The target is a putative Fe-S oxidoreductase from Desulfotignum phosphitoxidans.

Target sequence: MALPLRKEPVKPGPCMKCGACCAFYSVALQDTDDDRGVPLDLIKGDRISGWFMKGTQAMSPRCAALEGAVGTRVTCAIYMARPGVCRDFPRSWENGRENPLCDRARMVYGLQPFSSH

Starting nanobody, numbered sequentially along the chain: QVQLVESGGGLVQAGGSLRLSCAASGSIGRIVLMGWYRQAPGKERELVAAINDRGQAVYADSVKGRFTISRDNAKNTVYLQMNSLKPEDTAVYYCNFDAINLRGGIPVVDDYWGKGTPVTVSS

Computed backbone of the complex, before any changes:
């Protein structure tokens, strides 16, 4: 039995002033993303290597859907259709615990990890 | 095979100083972040300090003003100068590097951990 999809409100949060993980980690698409409507022109890859958001597999990574300047103000051009890994990635302390991947991406950009408060 | 080797730990009196070093050996890609973490007995591992490839550093609040992180890019080495040490700084200190490596021509982020160097600060 699947729970109904809950619509979450779209509001400014700490990640709208960050964008570090969108400009550091590779963003893989998974089978569960087939129905999300990610624009095909923002996807790169093949059946053997897998499918990724464009720009996230580079020596200077940056997701092609990321708009704005990391550390100041950013938006995702496809926020409502973004891949599951992006939806399920909590900022550090969002759910009461540290996310080291969030912290490391921020520190790569010279930003302090989010505090627990 | 990349190995991180820490050195500089030991026993020191409260108020004293230590300097930790950590160097990468082997073929490692672009090191975008170097950091020091610590774990005291019965506690979770915590960030102490980190420095990116532009020299921008962050510090845990508990060590600001006492500890200084620095890096030597030519030697793939990170340092932690620890001054005004307190018994609360007693822990095993681990270095950690984040690097972008090419695997089959594809850039991927890898992290590397040292085995740790014990630091004991006696009162």

All the structures and binding effects described here are computed predictions, not laboratory measurements.

## Variant 1: p.Asn52Val

Given p.Asn52Val, the variant is expected to fall far short of the parent sequence, for now the starting nanobody, in binding the target. In CDR2, Asn52 rests against the target's helical residue Val108 and hydrogen-bonds to its backbone. Valine's side chain cannot make that bond, which may be why the model finds no reliable binding position. Asn52 stays.

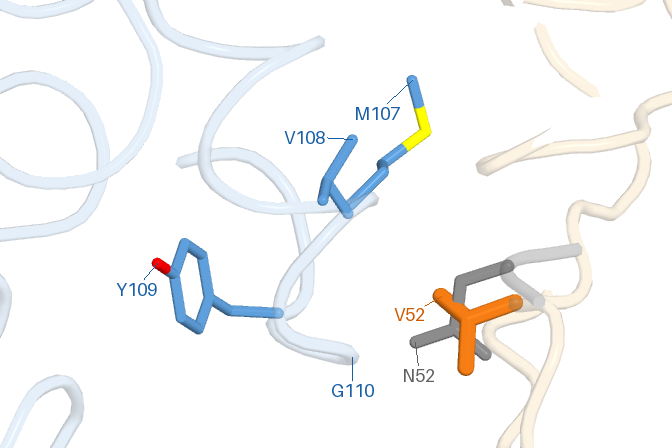
The p.Asn52Val replacement near target residues Met107 to Gly110, with the old side chain in gray, the new one in orange and the target in blue. Throughout, dashed lines are the polar contacts of just the one model drawn; some don't hold up in repeat predictions, and the text doesn't count them.

## Variant 2: p.Leu33Ile

Were the binder to take on p.Leu33Ile, the predicted result would be a large loss of binding. Leu33, in CDR1, lies against Arg104, Met107 and Val108 on the target's helix, whereas the variant cannot be placed with confidence. Isoleucine is just as hydrophobic but branches closer to the backbone, suggesting that shape matters here. Leu33 is kept.

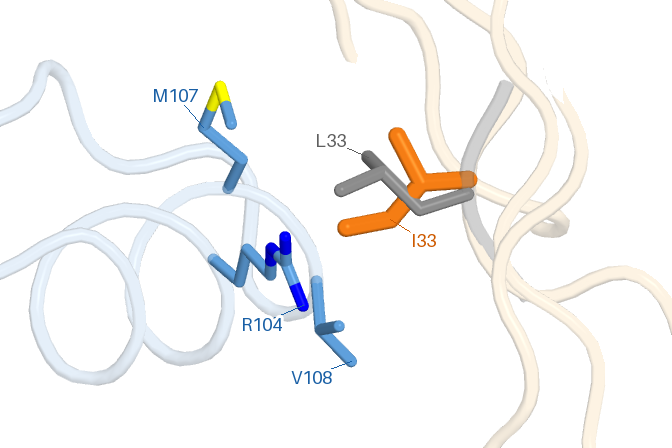
The p.Leu33Ile replacement beside target residues Arg104, Met107 and Val108.

## Variant 3: p.Asn52Phe + p.Tyr59Gln + p.Val109Pro + p.Asp111Tyr

The mutant p.Asn52Phe + p.Tyr59Gln + p.Val109Pro + p.Asp111Tyr has greatly diminished predicted binding. In the parent, Asn52 bonds to target Val108, and the backbone of Tyr59 bonds to target Gln112. In CDR3, Val109 touches target Phe24 and Asp111 forms a salt bridge with target Arg104. The variant has no dependable pose and is dropped, with no way to divide the blame.

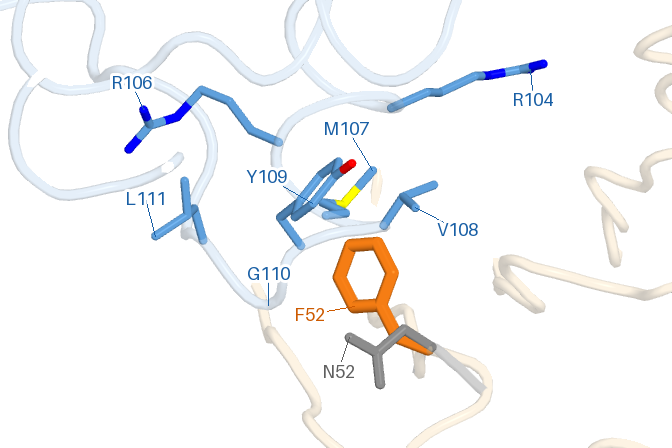
The p.Asn52Phe replacement, overlaid on the parent's pose, near target residues Met107, Val108 and Gly110.

## Variant 4: p.Asp98Leu

Adding p.Asp98Leu to the binder should leave predicted binding about the same. This CDR3 position trades a salt bridge with target Arg104 for packing against Arg104 and Phe24. Arginine has a hydrocarbon stem as well as a charged tip, so nonpolar contact plausibly makes up for the lost charge pair. The parent sequence stands.

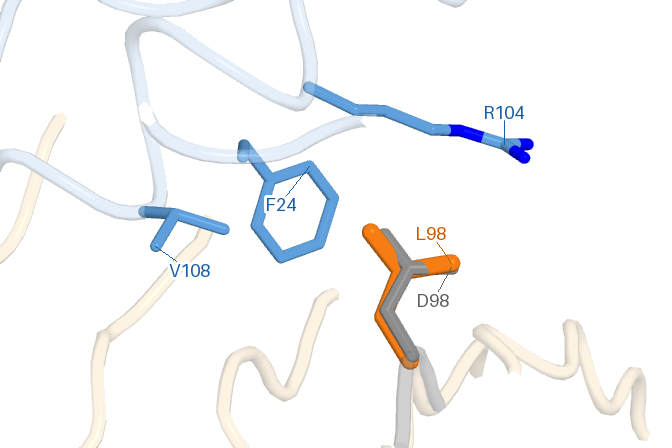
The p.Asp98Leu replacement with target residues Phe24, Arg104 and Val108.

## Variant 5: p.Leu33Glu

For binding to the target, p.Leu33Glu is predicted to be highly unfavorable. Glutamate might in principle pair with target Arg104, but no convincing complex emerges. Leucine also covers the target's Met107 and Val108, and a charge is probably a poor substitute against those oily side chains. The replacement is discarded.

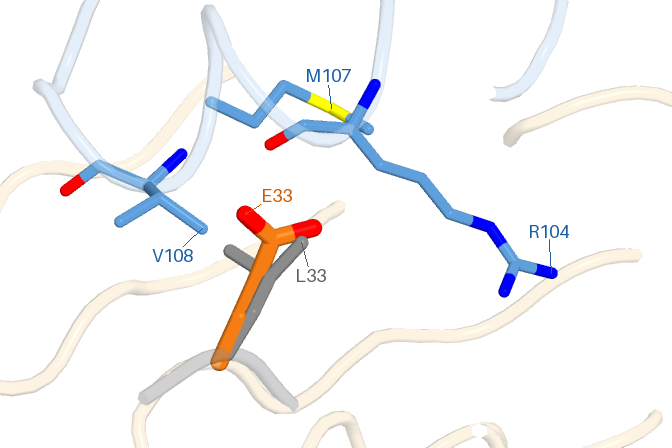
The p.Leu33Glu replacement, superimposed on the parent's pose, with target residues Arg104, Met107 and Val108.

## Variant 6: p.Leu33Arg + p.Val58Leu + p.Leu102Val + p.Ile106Leu

In the p.Leu33Arg + p.Val58Leu + p.Leu102Val + p.Ile106Leu variant, the modelled interaction with the target is severely weakened. The parent's Val58 touches target Met107 and Gln112, while its Leu102 and Ile106 meet the target loop at Met59 and Gln57, respectively. The variant's placement is too uncertain to read contacts from. Arginine at 33, close to the like-charged target Arg104, is a suspect but is not tested alone. Nothing carries forward.

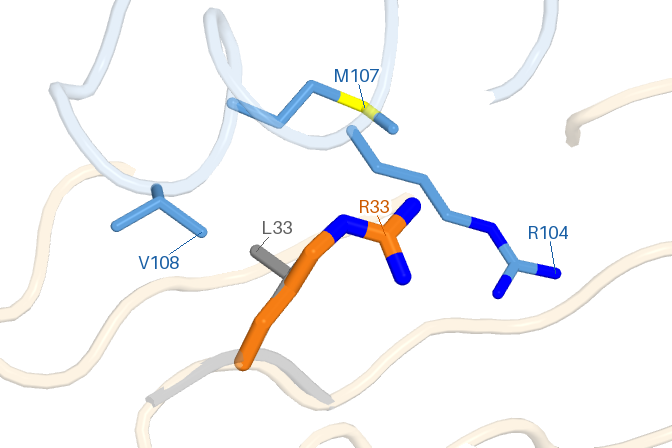
The p.Leu33Arg replacement, laid onto the parent's pose, beside target residues Arg104, Met107 and Val108.

## Variant 7: p.Arg30Asn + p.Leu33Tyr + p.Asp98Gln + p.Ile106Asn

Given p.Arg30Asn + p.Leu33Tyr + p.Asp98Gln + p.Ile106Asn, the variant is expected to bind far less well than the parent sequence. The parent's Arg30, in CDR1, lies against target Met59 and bonds to its backbone. It is replaced along with the binder's Leu33, a salt bridge to target Arg104 and a contact with target Gln57. No trustworthy pose results, and the set is dropped. Losing Leu33 might be enough, though the other replacements could contribute.

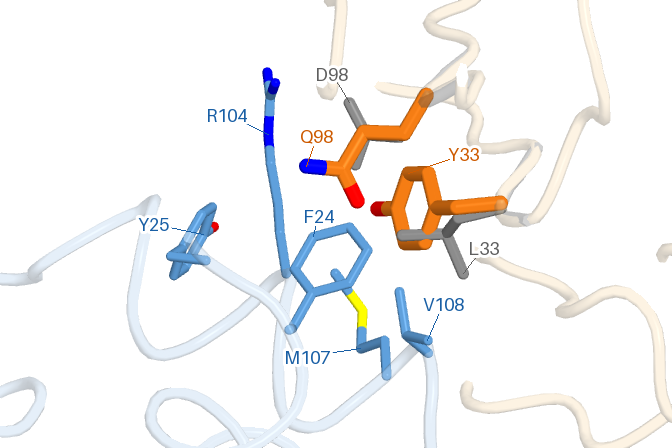
The p.Leu33Tyr and p.Asp98Gln replacements, overlaid on the parent's pose, near target residues Phe24, Arg104, Met107 and Val108.

## Variant 8: p.Asn52Trp

Were the binder to take on p.Asn52Trp, predicted binding would drop sharply. Tryptophan can donate a hydrogen bond, but its large ring is unlikely to do so from where asparagine's small amide meets the backbone of target Val108. The model cannot settle on a complex, and Asn52 remains.

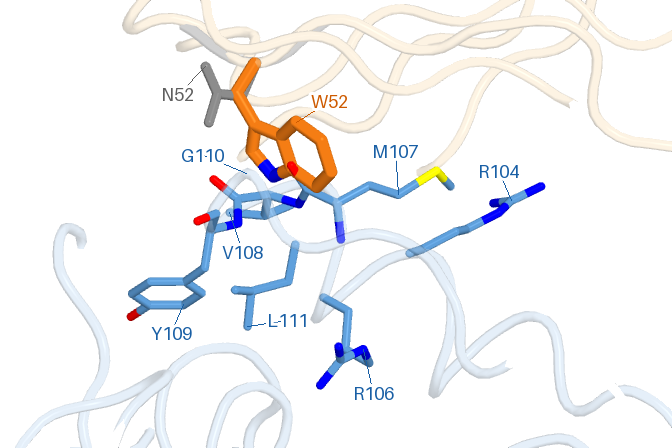
The p.Asn52Trp replacement, set onto the parent's pose, near target residues Met107 to Leu111.

## Variant 9: p.Arg54Val

The p.Arg54Val mutant shows diminished predicted binding. Arg54, in CDR2, only grazes target Tyr109, and valine makes no consistent contact. Elsewhere, binder Val32 loses target Val108, while binder Asp98 gains packing against target Arg104. These small shifts do not clearly explain the decline. Arg54 is retained.

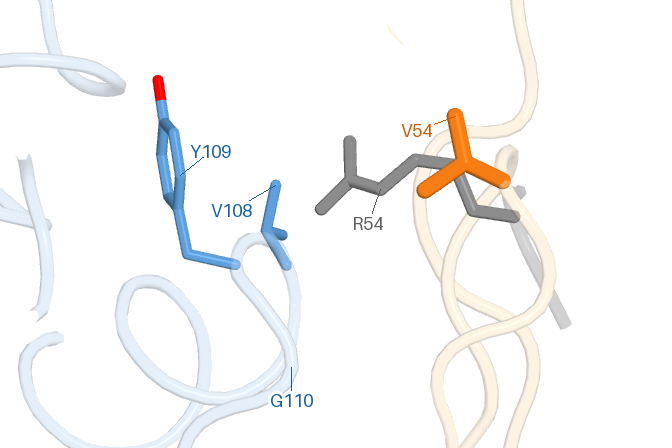
The p.Arg54Val replacement near target residues Val108, Tyr109 and Gly110.

## Variant 10: p.Ile100Arg

Adding p.Ile100Arg to the binder should make predicted binding tighter. Ile100, in CDR3, touches only Met59 on the target. Arginine packs against target Phe24, Met59 and Pro61 and hydrogen-bonds to the backbones of Phe24 and Met59. Its long stem and donor-rich tip seem well suited to nonpolar side chains flanked by backbone oxygens. Although binder Val32 loses contact with target Val108, this variant becomes the parent sequence.

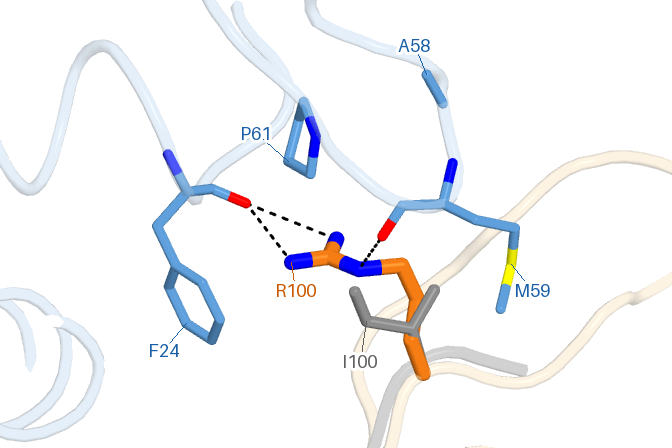
The p.Ile100Arg replacement among target residues Phe24, Ala58, Met59 and Pro61.

## Variant 11: p.Pro107Gln

For target binding, p.Pro107Gln is computed to be favorable. Pro107, in CDR3, rests on the target's Gln57, Ala58 and Met59. Glutamine keeps these contacts, reaches target Pro61 and bonds to the backbones of target Phe24 and Thr56. It also forms a backbone-to-backbone hydrogen bond with target Gln57, perhaps helped by the backbone NH that proline lacks.

Next door, binder Ile106 gains packing against target Phe52 and Gln57, while binder Arg100 gives up its bond to target Met59. Gln107 joins Arg100 in the parent sequence.

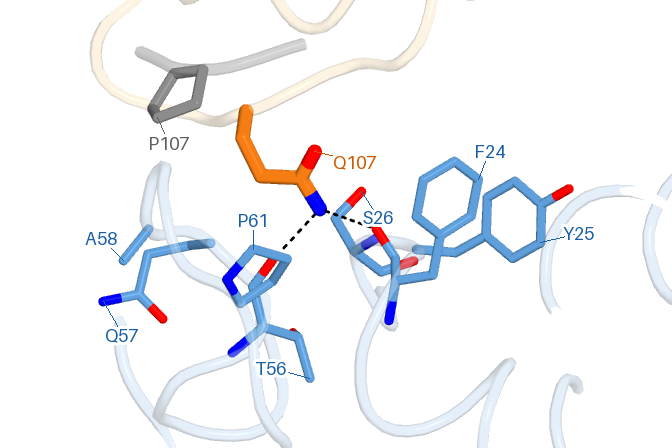
The p.Pro107Gln replacement with target residues Phe24, Thr56, Gln57, Ala58 and Pro61.

## Variant 12: p.Tyr59Gly

In the p.Tyr59Gly variant, the predicted interaction is greatly weakened. The backbone bond from binder position 59 to target Gln112 disappears and the pose shifts. In CDR3, Leu102 loses target Met59, Ile106 loses target Gln57, and Gln107 loses its bond to target Phe24. Glycine has the backbone atoms needed to bond to Gln112, so the ring may serve to hold the binder's backbone in place. The parent is unchanged.

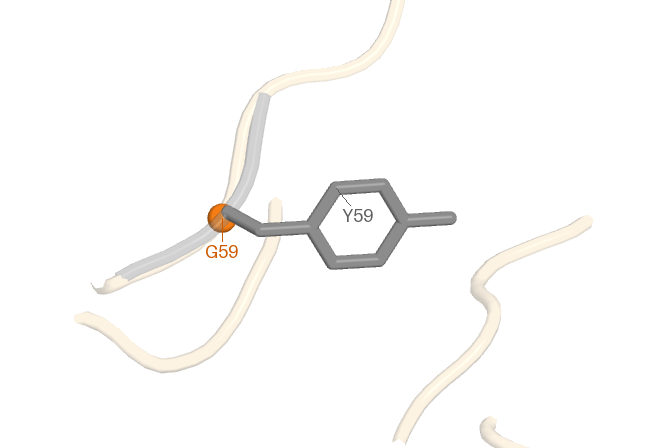
The p.Tyr59Gly replacement, with the old binder laid onto the new pose and no target residue close enough to be drawn.

## Variant 13: p.Ala50Ile

Given p.Ala50Ile, the variant is expected to fall well below the parent sequence in binding. Both side chains at this CDR2 position touch target Met107. With isoleucine, however, framework residue Leu47 loses that same methionine, binder Tyr59 loses its bond to target Gln112, and binder Arg100 stops packing against target Met59. Gains include a bond from binder Tyr37 to target Arg104, but the extra bulk probably crowds a snug interface. Ala50 stays.

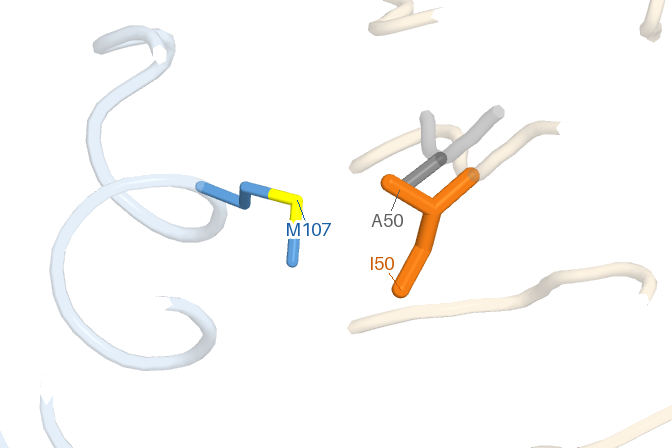
The p.Ala50Ile replacement next to target residue Met107.

## Variant 14: p.Tyr59Phe + p.Asp98Ile + p.Gln107Phe + p.Val109Leu

Were the binder to take on p.Tyr59Phe + p.Asp98Ile + p.Gln107Phe + p.Val109Leu, the predicted result would be an improvement in binding. Phe59 preserves the backbone bond to target Gln112, and Ile98 packs against target Arg104 in place of the salt bridge. Phe107 still covers target Gln57 to Met59 and bonds through its backbone to Gln57, but gives up the target's Phe24, Thr56 and Pro61. Leu109 adds target Tyr25 to the existing contact with Phe24.

Elsewhere on the binder, Arg30 gains a bond to target Ser60, Arg100 regains its bond to target Met59, and Ile106 reaches target Ser49. Binder Asn96 loses a bond to target Arg104, and binder Leu102 leaves target Met59. Better nonpolar coverage may explain the gain, though no single replacement can be credited. All four enter the parent sequence.

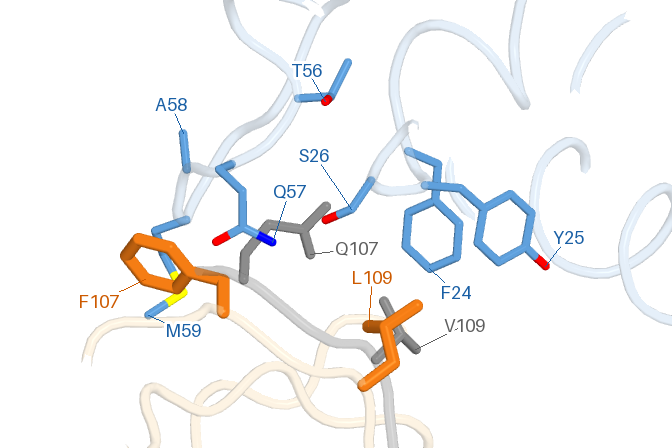
The p.Gln107Phe and p.Val109Leu replacements with target residues Phe24, Tyr25, Gln57, Ala58 and Met59.

## Variant 15: p.Asn52Tyr

The p.Asn52Tyr mutant has much diminished predicted binding. Tyrosine lies against target Val108 and Gly110 but lacks asparagine's bond to the Val108 backbone. Binder Arg100 also loses packing with target Phe24, and binder Ile106 with target Phe52 and Gln57. As with the other replacements here, the inference is that more nonpolar surface cannot stand in for a small, well-placed donor. Asn52 is kept.

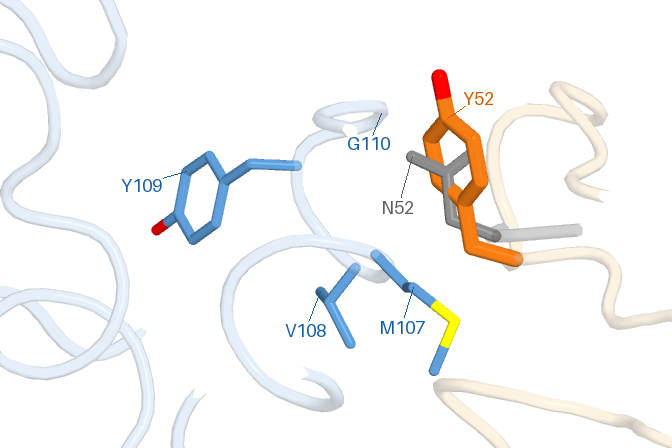
The p.Asn52Tyr replacement beside target residues Met107 to Gly110.

## Variant 16: p.Arg100Tyr

Adding p.Arg100Tyr to the binder should make predicted binding weaker. Tyrosine retains the packing against target Phe24, Met59 and Pro61, but bonds only to the backbone of Phe24. Binder Arg30 switches its bond from target Ser60 to the Met59 backbone, and binder Ile106 loses target Gln57. A single hydroxyl seems less able than arginine's tip to bridge two target segments, and Arg100 remains.

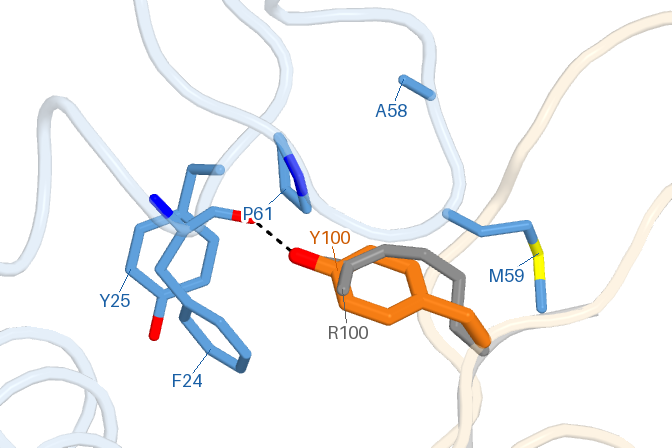
The p.Arg100Tyr replacement among target residues Phe24, Met59 and Pro61.

## Variant 17: p.Asp111Ser

For binding to the target, p.Asp111Ser has essentially no predicted effect. Aspartate's salt bridge with target Arg104 gives way to a glancing contact from serine. The charge pair apparently adds little, perhaps because water competes for both partners. The parent sequence keeps Asp111.

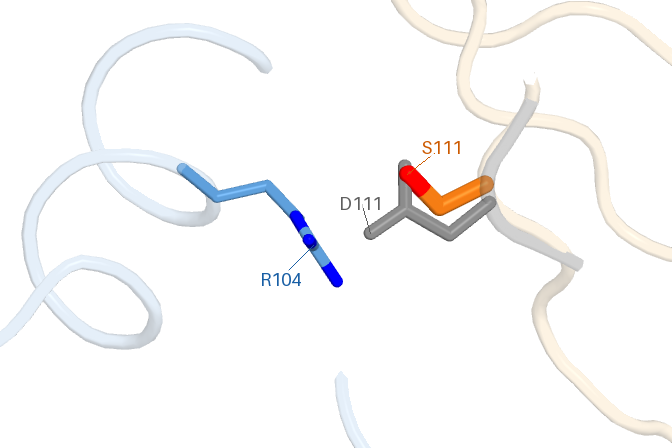
The p.Asp111Ser replacement near target residue Arg104.

## Variant 18: p.Arg30Tyr + p.Phe59Tyr + p.Arg100Ile + p.Phe107Pro

In the p.Arg30Tyr + p.Phe59Tyr + p.Arg100Ile + p.Phe107Pro variant, the computed interaction is much weakened. Tyr30 fails to hold arginine's contacts with target Met59 and Ser60, while Tyr59 keeps the bond to target Gln112. Ile100 and Pro107 make no hydrogen bonds to the target, the first touching only its Met59 and the second its Ala58 and Met59. Binder Ile106 loses target Ser49, Phe52 and Gln57. Reversing the earlier gains at 100 and 107 probably contributes, though the effects cannot be separated. The variant is set aside.

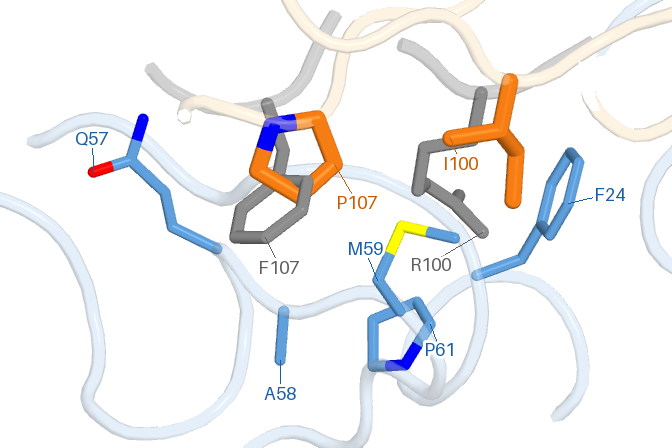
The p.Phe107Pro and p.Arg100Ile replacements with target residues Phe24, Gln57, Ala58, Met59 and Pro61.

## The resulting design

Variant 14 is the best overall, with a confidently modelled interface and far better predicted binding than the starting nanobody. Relative to the start, it carries p.Tyr59Phe + p.Asp98Ile + p.Ile100Arg + p.Pro107Phe + p.Val109Leu.

Final sequence: QVQLVESGGGLVQAGGSLRLSCAASGSIGRIVLMGWYRQAPGKERELVAAINDRGQAVFADSVKGRFTISRDNAKNTVYLQMNSLKPEDTAVYYCNFIARNLRGGIFVLDDYWGKGTPVTVSS

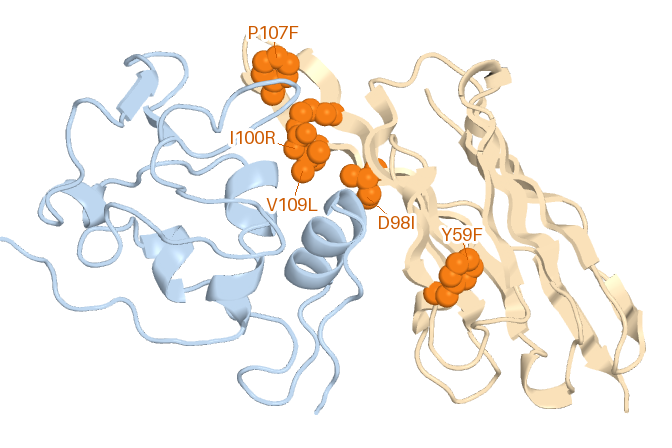
The whole final complex, with the target in pale blue, the binder in pale orange and the side chains that differ from the start as orange spheres.

## What this target wants from a binder

Against the target's helix at Arg104, Met107 and Val108, the predictions favor a precise fit: leucine at binder position 33, a small alanine at 50, and asparagine at 52 to bond to the Val108 backbone. An aromatic residue at binder position 59 appears to support the backbone bond to target Gln112. Salt bridges to target Arg104 look dispensable, at least one at a time, since position 98 accepts a hydrophobic side chain and 111 accepts serine.

The predicted gains center on CDR3, where it meets the target's Phe24 and the loop from Gln57 to Pro61. Binder position 100 favors arginine, which both packs and donates bonds to the target backbone. Position 107 favors glutamine over proline and also accommodates phenylalanine, each making a backbone bond to target Gln57. Arg30, Ile106 and Leu109 round out the binder's contacts on this side, though their individual worth is untested.

The predictions argue against changing the binder's Leu33, even to isoleucine, and against putting valine or a ring at 52, extra bulk at 50, valine at 54 or glycine at 59.